The target is a thioesterase from Coriobacteriales, possibly a single domain of it.

Target sequence: MIEAGTKGHIEAIVTSEMTARAIGSGELEVLATPKLAALIEEAAWRSVSGALDEGQTTVGTKLELSHLAPTPTGMQLSCDTTLASVDGKRLTFSFEAHDGEGRVAEGTHERFIVDSDRFFAKASERAKG

Starting minibinder: QWRYLMPAMLKGVESEEQARELGRKIALRWAERNGEEPDEERVRLEVTREGDTWKALIEYLVQ

Computed backbone of the complex, before any changes:
């Protein structure tokens, strides 16, 4: 049973492969915003996955991310998500991220509960034009 | 039976040993924050390699 208030948590030590320089999203050797977004999404989807029905998953539909501070390699980052609301199949999360020097990010994330096989089949049909 | 999974993930650790040690600490701290008495026997870790670093899927069993 999915309930508002459900929390997710992920921690990461920033590696050289997670930097903006490494993935092409910028020139500096700091945590790439797209990588931070991926960590936030993982914390969120894992937090609810055990409460879904068999054959279901969630897919991300919206992410509003303020990346407020740079985190260099070797620092530890934490991401926390809270399921703020459940509206039918629509799940809305709030999130924060911190490193040892303070708040790094905040925002909201929306995911939609889908049937895995049906959703993937529809995606595959798009490739056929 | 025992069920409460506290889905947490730890990534980017430089060795398997460190991933297990830090993962255990994270699990126990999270259990304490959630009103559980810390108990190492309830910690479950799945430690796997990801590229040149290690990650841990962290769970804590509750009643």
């Amino acid at each position: 049973m999915i309930e508002a208030g459900t929390k997710g948590h992920i921690e990461a030590i920033v590696t050289s492969e997670m930097t903006a320089r490494a993935i092409g999203s910028g020139e500096l050797e700091v945590l790439a915003t797209p990588k931070l977004a991926a960590l936030i999404e993982e914390a969120a989807w894992r937090s609810v996955s055990g409460a879904l029905d068999e054959g279901q998953t969630t897919v991300g539909t919206k992410l509003e991310l303020s990346h407020l501070a740079p985190t260099p390699t070797g620092m530890q980052l934490s991401c926390d998500t809270t399921l703020a609301s459940v509206d039918g199949k629509r799940l809305t999360f709030s999130f924060e991220a911190h490193d040892g020097e303070g708040r790094v990010a905040e925002g909201t994330h929306e995911r939609f509960i889908v049937d895995s096989d049906r959703f993937f089949a529809k995606a595959s049909e798009r490739a056929k034009g | 039976q025992w069920r409460y999974l506290m889905p947490a993930m730890l990534k980017g650790v430089e060795s398997e040993e460190q991933a297990r040690e830090l993962g255990r600490k994270i699990a126990l701290r999270w259990a304490e924050r959630n009103g559980e008495e810390p108990d190492e026997e309830r910690v479950r870790l799945e430690v796997t390699r990801e590229g040149d670093t290690w990650k841990a899927l962290i769970e804590y069993l509750v009643q």

All structures and binding changes here are computational predictions, and none has been checked by measurement.

Round 1 changes proline 7 to asparagine and methionine 9 to isoleucine in the binder's first strand. Pro7 rests on target Arg46, while Met9 touches target Ile10 and forms backbone hydrogen bonds with target His9 and Glu11. Predicted binding is essentially unchanged, so the starting design remains the template. Ile9 keeps the strand pairing and reaches target Glu42 and Arg46, perhaps offsetting the contact Asn7 gives up.

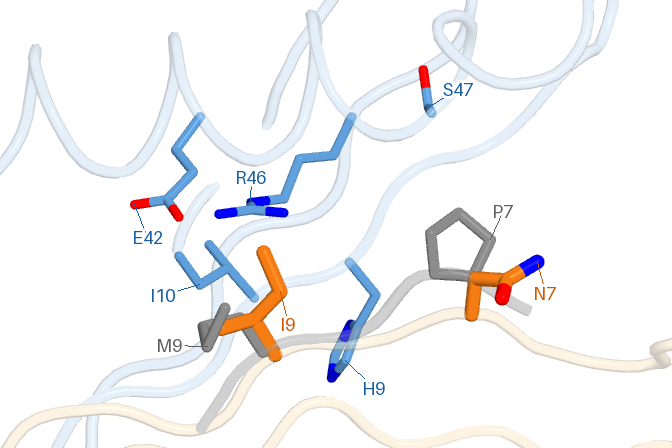
Positions 7 and 9 changed to Asn and Ile (old side chains gray, new orange) beside target His9, Ile10 and Arg46 (blue). In every panel, a dashed line is a polar contact in that particular model; the discussion ignores those that don't recur across predictions.

Round 2 substitutes leucine 10 to tyrosine, leucine 22 to glutamate and leucine 57 to histidine. Leu10 lies against target Glu11; Leu22, in the binder's helix, grazes target Gln76; Leu57, in its third strand, grazes target Arg46. The variant is predicted to bind worse. It has no reliable placement, and the loss cannot be assigned to one substitution.

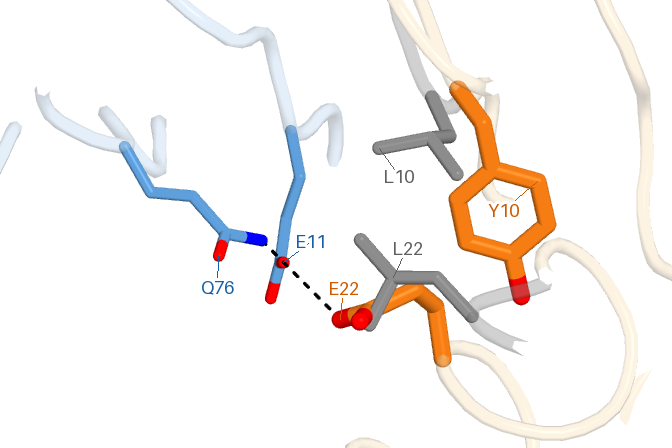
Leucine 22 to glutamate and leucine 10 to tyrosine, with target Glu11 and Gln76.

Round 3 changes lysine 11 to glutamate in the first strand. Lys11 pairs through its backbone with target Glu11 and Ile13, touches target Ile10, Ala12 and Leu39, and forms a salt bridge with target Glu42. The reversal is predicted to improve binding and enters the template. The backbone bonds persist, and the new carboxylate bridges to target Lys35, apparently outweighing repulsion from Glu42. Binder Arg33 also gains a salt bridge with target Asp80.

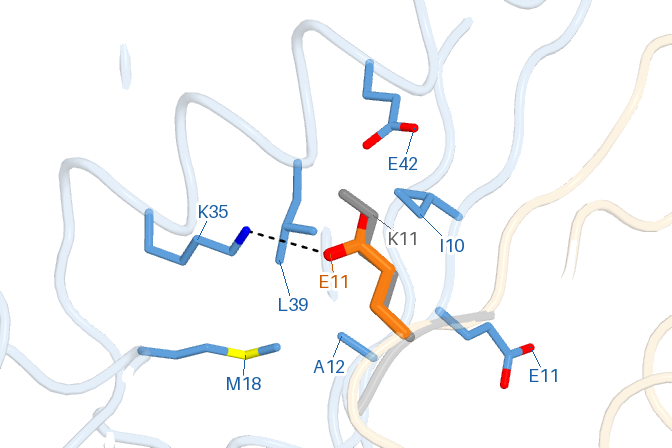
Lysine 11 to glutamate, with target Lys35, Leu39 and Glu42.

Round 4 combines alanine 8 to proline, isoleucine 26 to methionine and leucine 57 to aspartate. Strand residue Ala8 contacts target His9, helical Ile26 contacts target Glu11, and Leu57 brushes target Arg46. The design comes out far behind in the prediction. Its docking is uncertain; proline, lacking a backbone NH, may distort the pairing strand.

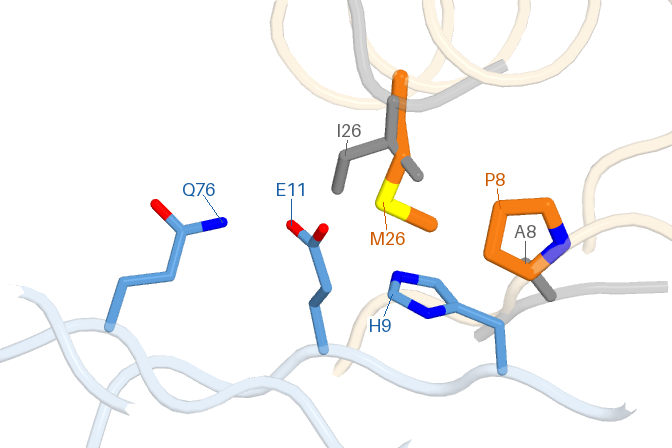
Isoleucine 26 to methionine and alanine 8 to proline, with target His9 and Glu11.

Round 5 changes methionine 9 to glycine, removing a side chain that now lies across target Ile10, Glu42 and Arg46. This is expected to reduce affinity sharply. No dependable complex emerges, suggesting that this template needs methionine's packing or its restraint on the backbone.

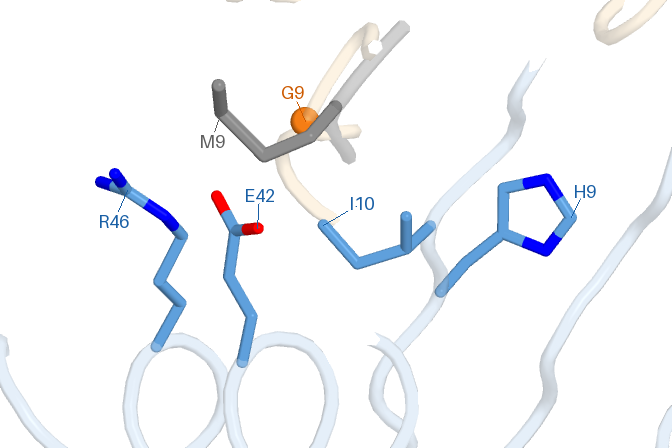
Methionine 9 to glycine, with target Ile10, Glu42 and Arg46.

Round 6 substitutes valine 13 to leucine in the first strand and leucine 22 to phenylalanine in the helix. Both original residues only skim target Ile13. Predicted binding is much worse. The binder finds no clear position, which such faint contacts do not explain.

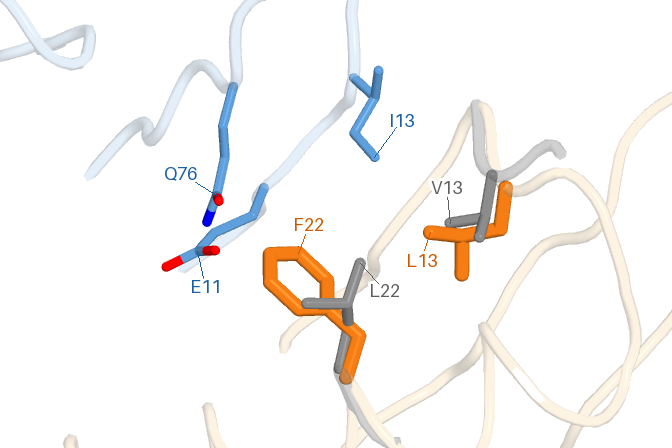
Leucine 22 to phenylalanine and valine 13 to leucine, near target Ile13.

Round 7 changes methionine 9 to leucine, arginine 29 to aspartate and arginine 33 to tryptophan. Met9 covers target Ile10, Glu42 and Arg46, and the helical arginines bridge to target Glu11 and Asp80, respectively. The set is predicted to impair binding severely. The complex is poorly defined, plausibly because the salt bridges go and Asp29 would face another acid.

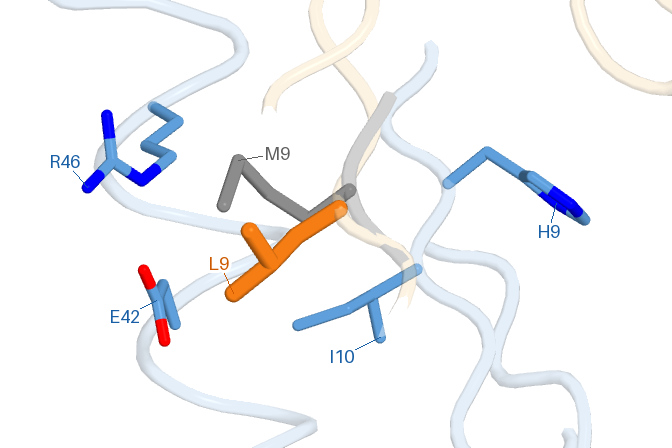
Methionine 9 to leucine, with target Ile10, Glu42 and Arg46.

Round 8 alters the first strand: alanine 8 to serine, glutamate 11 to glutamine and glycine 12 to lysine. Ala8 touches target His9, binder Glu11 bridges to target Lys35, and Gly12 lightly meets target Ile13, Thr15 and Met18. The variant falls far behind in the prediction. No arrangement is convincing; lost charge at 11 or crowding at 12 could be responsible.

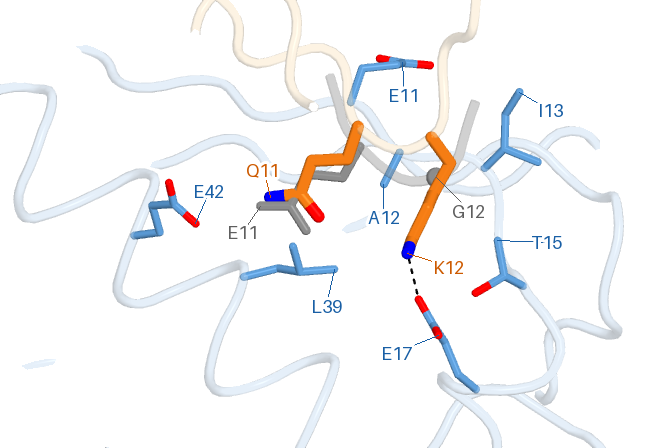
Glutamate 11 to glutamine and glycine 12 to lysine, with target Ile13, Thr15 and Glu42.

Round 9 substitutes leucine 10 to alanine and arginine 33 to glutamine, residues that contact target Glu11 and Asp80, respectively. The pair is expected to reduce affinity. Neither replacement holds a steady contact, and a new salt bridge from binder Lys55 to target Glu42 seemingly fails to compensate.

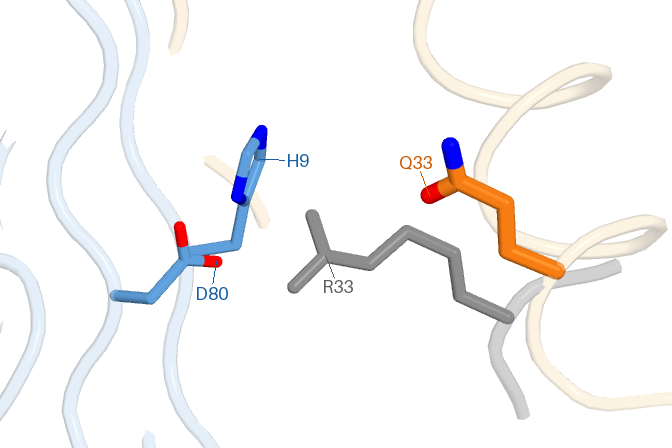
Arginine 33 to glutamine, with target His9 and Asp80.

Round 10 changes methionine 6 to tryptophan, glutamate 11 to methionine and arginine 29 to lysine. Met6, in the first strand, rests on target Ser47; the other two pair with target Lys35 and Glu11, respectively. The design is predicted to bind much worse. Its placement is unresolved, and losing the Lys35 bridge is one possible cause.

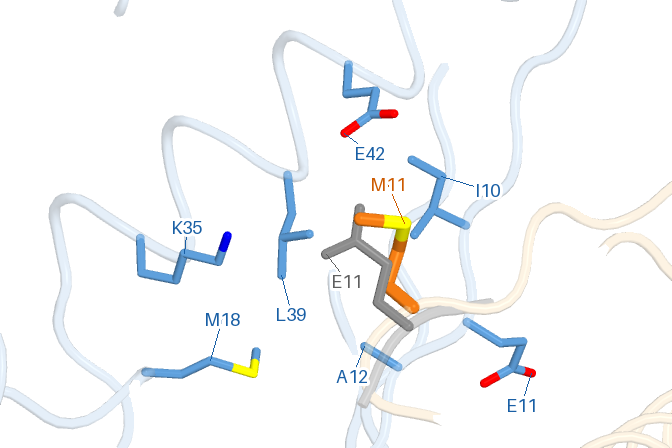
Glutamate 11 to methionine, with target Met18, Lys35 and Leu39.

Round 11 substitutes leucine 10 to lysine and glutamate 11 to isoleucine, where the originals contact target Glu11 and Lys35, respectively. Expected affinity drops steeply. There is no trustworthy complex, so any attraction between Lys10 and target Glu11 seems insufficient to replace the lost packing and salt bridge.

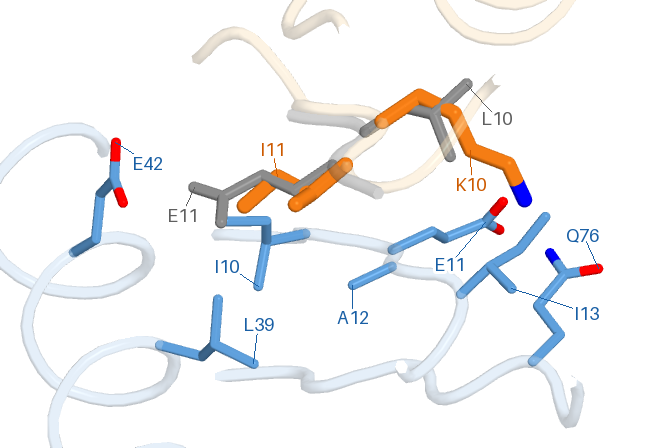
Glutamate 11 to isoleucine and leucine 10 to lysine, with target Glu11 and Leu39.

Round 12 changes isoleucine 26 to tyrosine and, in the third strand, lysine 55 to aspartate. Ile26 leans on target Glu11, and Lys55 just reaches target Glu42. This is predicted to impair binding greatly. The binder is not reliably placed; the ring may be too bulky, or Asp55 may repel Glu42.

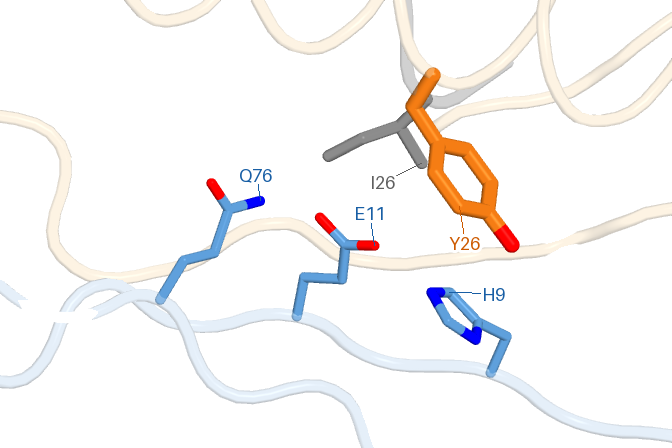
Isoleucine 26 to tyrosine, with target His9, Glu11 and Gln76.

Round 13 changes alanine 8 to threonine, where the methyl group meets target His9. The variant comes out behind in the prediction. Thr8 still touches His9, but binder Met9 loses its backbone bond to that residue, suggesting that the branched side chain disturbs strand pairing.

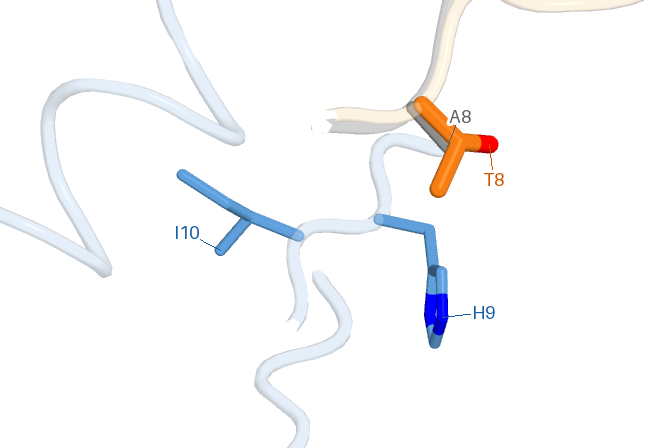
Alanine 8 to threonine, with target His9 and Ile10.

Round 14 substitutes methionine 6 to phenylalanine, proline 7 to valine and leucine 10 to isoleucine. The originals touch target Ser47, Arg46 and Glu11, respectively. Together the substitutions are expected to enhance affinity, and all join the template. Phe6 spans target Arg46 and Ser47, Val7 grazes target His9, and Ile10 keeps the Glu11 contact. Aromatic packing on arginine and the strand preference of valine and isoleucine may both help.

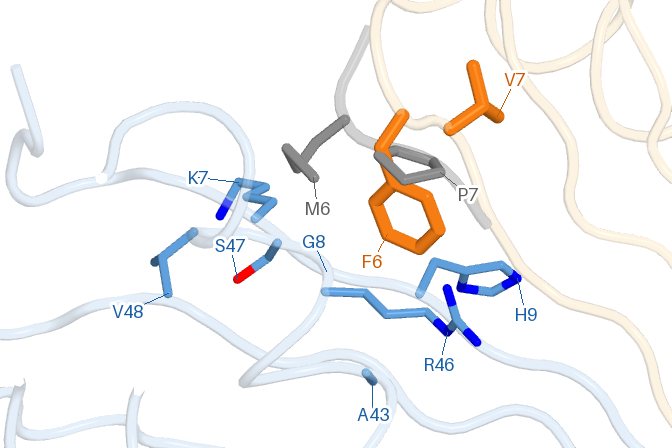
Methionine 6 to phenylalanine and proline 7 to valine, with target His9, Arg46 and Ser47.

Round 15 changes alanine 8 to histidine and glutamate 11 to serine. Ala8 contacts target His9, while binder Glu11 bridges to target Lys35 and now touches target Ile10 and Leu39. Binding is predicted to be far worse. The docking is doubtful; serine is probably too short for those contacts, and histidine may crowd position 8.

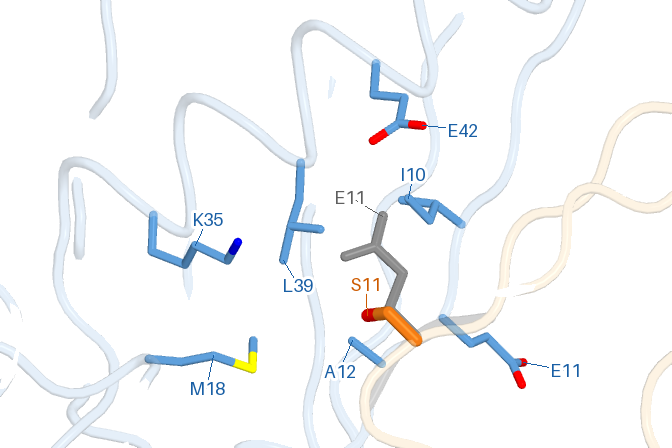
Glutamate 11 to serine, with target Ile10, Lys35 and Leu39.

Round 16 combines isoleucine 10 to threonine, glutamate 11 to glutamine and leucine 22 to valine. The originals meet target Glu11, Lys35 and, faintly, Ile13, respectively. The prediction puts this design well behind. No firm placement results, possibly reflecting thinner nonpolar packing and the missing charge.

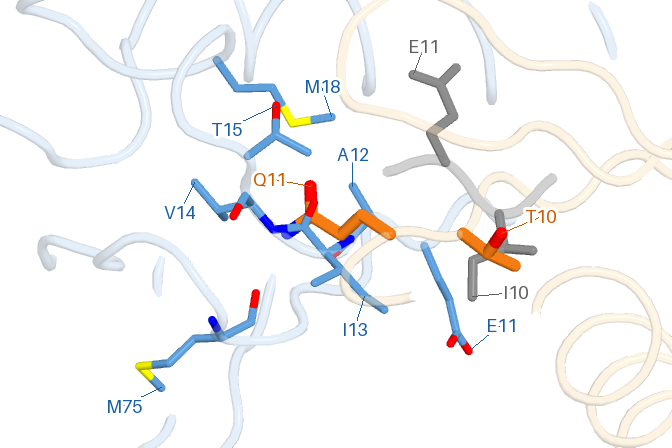
Glutamate 11 to glutamine and isoleucine 10 to threonine, overlaid on the template's pose, with target Glu11, Ile13 and Met18.

Round 17 changes glutamate 11 to isoleucine, leucine 22 to proline and arginine 29 to glutamine. The charged residues bridge to target Lys35 and Glu11, respectively, and Leu22 brushes target Ile13. A large reduction in affinity is expected. The binder shifts: Ile11 keeps the backbone bonds and packs against target Ile10, Ala12 and Leu39, but both salt bridges vanish and Phe6 loses its contacts. Proline may also kink the helix.

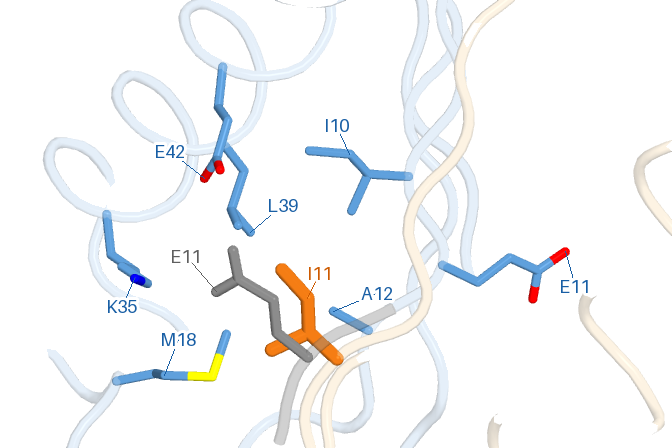
Glutamate 11 to isoleucine, with target Ile10, Ala12, Lys35 and Leu39.

Round 18 substitutes alanine 8 to glycine and methionine 9 to glycine. Ala8 rests on target His9, and Met9 on target Ile10, Glu42 and Arg46. The pair is predicted to improve binding greatly and is carried into the template. Gly8 only skims His9, and Gly9 keeps its backbone bonds. Binder Glu11 reaches target Met18, and Lys55 bridges to target Glu42, perhaps using the vacated space. Since Gly9 alone fared badly in round 5, its effect appears to depend on Gly8, the round 14 substitutions, or both.

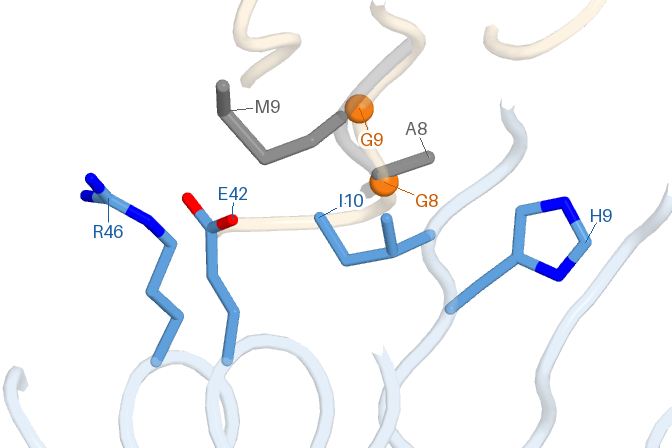
Methionine 9 to glycine and alanine 8 to glycine, with target His9, Ile10, Glu42 and Arg46.

Round 19 changes glycine 8 to leucine, isoleucine 10 to valine and leucine 57 to isoleucine. Gly8 grazes target His9, binder Ile10 contacts target Glu11, and Leu57 now lies against target Arg46. The variant is predicted to bind far worse. The binder moves, with Leu8 against target His9 and Ile10, Val10 nearly off Glu11, and Ile57 still on Arg46. Bulk at 8 may displace the strand.

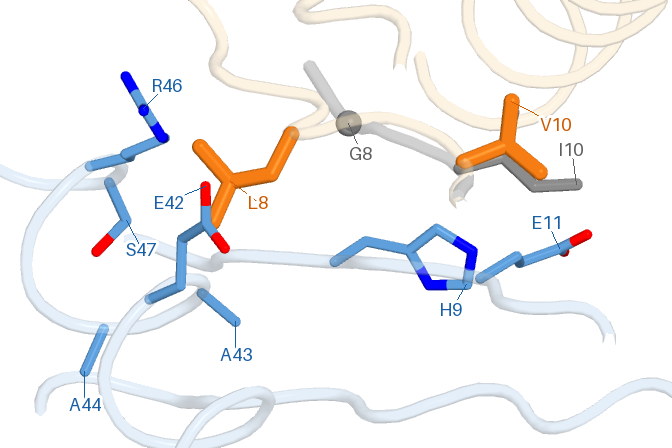
Glycine 8 to leucine and isoleucine 10 to valine, with target His9, Glu11 and Arg46.

The round 18 design is the best overall, far ahead of the start in the prediction and with a confidently modelled interface. It carries Phe6, Val7, Gly8, Gly9, Ile10 and Glu11.

Final sequence: QWRYLFVGGIEGVESEEQARELGRKIALRWAERNGEEPDEERVRLEVTREGDTWKALIEYLVQ

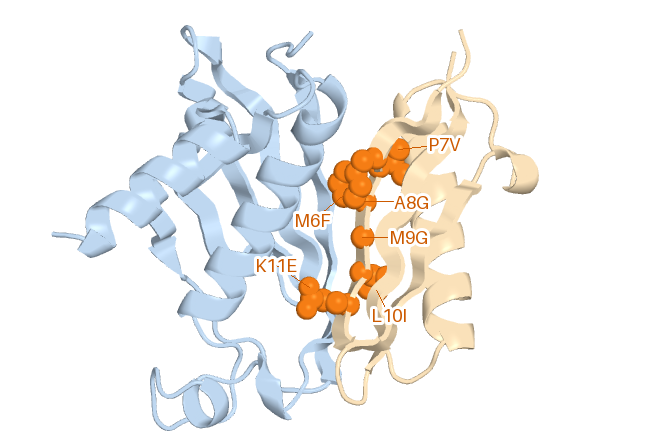
The final complex, with the target pale blue, the binder pale orange and side chains that differ from the start as orange spheres.

The predictions favor a binder that pairs its strand with the target's, using the backbone of positions 9 and 11 to bond to target His9, Glu11 and Ile13. Position 11 does best as glutamate, reaching target Lys35 while lying against Ala12, Met18 and Leu39. Glycines at 8 and 9 are favored together, in the company of Phe6, Val7 and Ile10.

Around that strand, the models favor nonpolar side chains at 10 and 26 against target Glu11, and Phe6 and Leu57 against target Arg46. Positive charges at 29 and 55 complement target Glu11 and Glu42, and binder Thr53 rests on target Thr15.

The predictions argue against anything larger than alanine at 8, an uncharged residue at 11, small or polar residues at 10, and acids at 29 or 55. Most of these were tried only alongside other substitutions, so their individual effects remain inferences.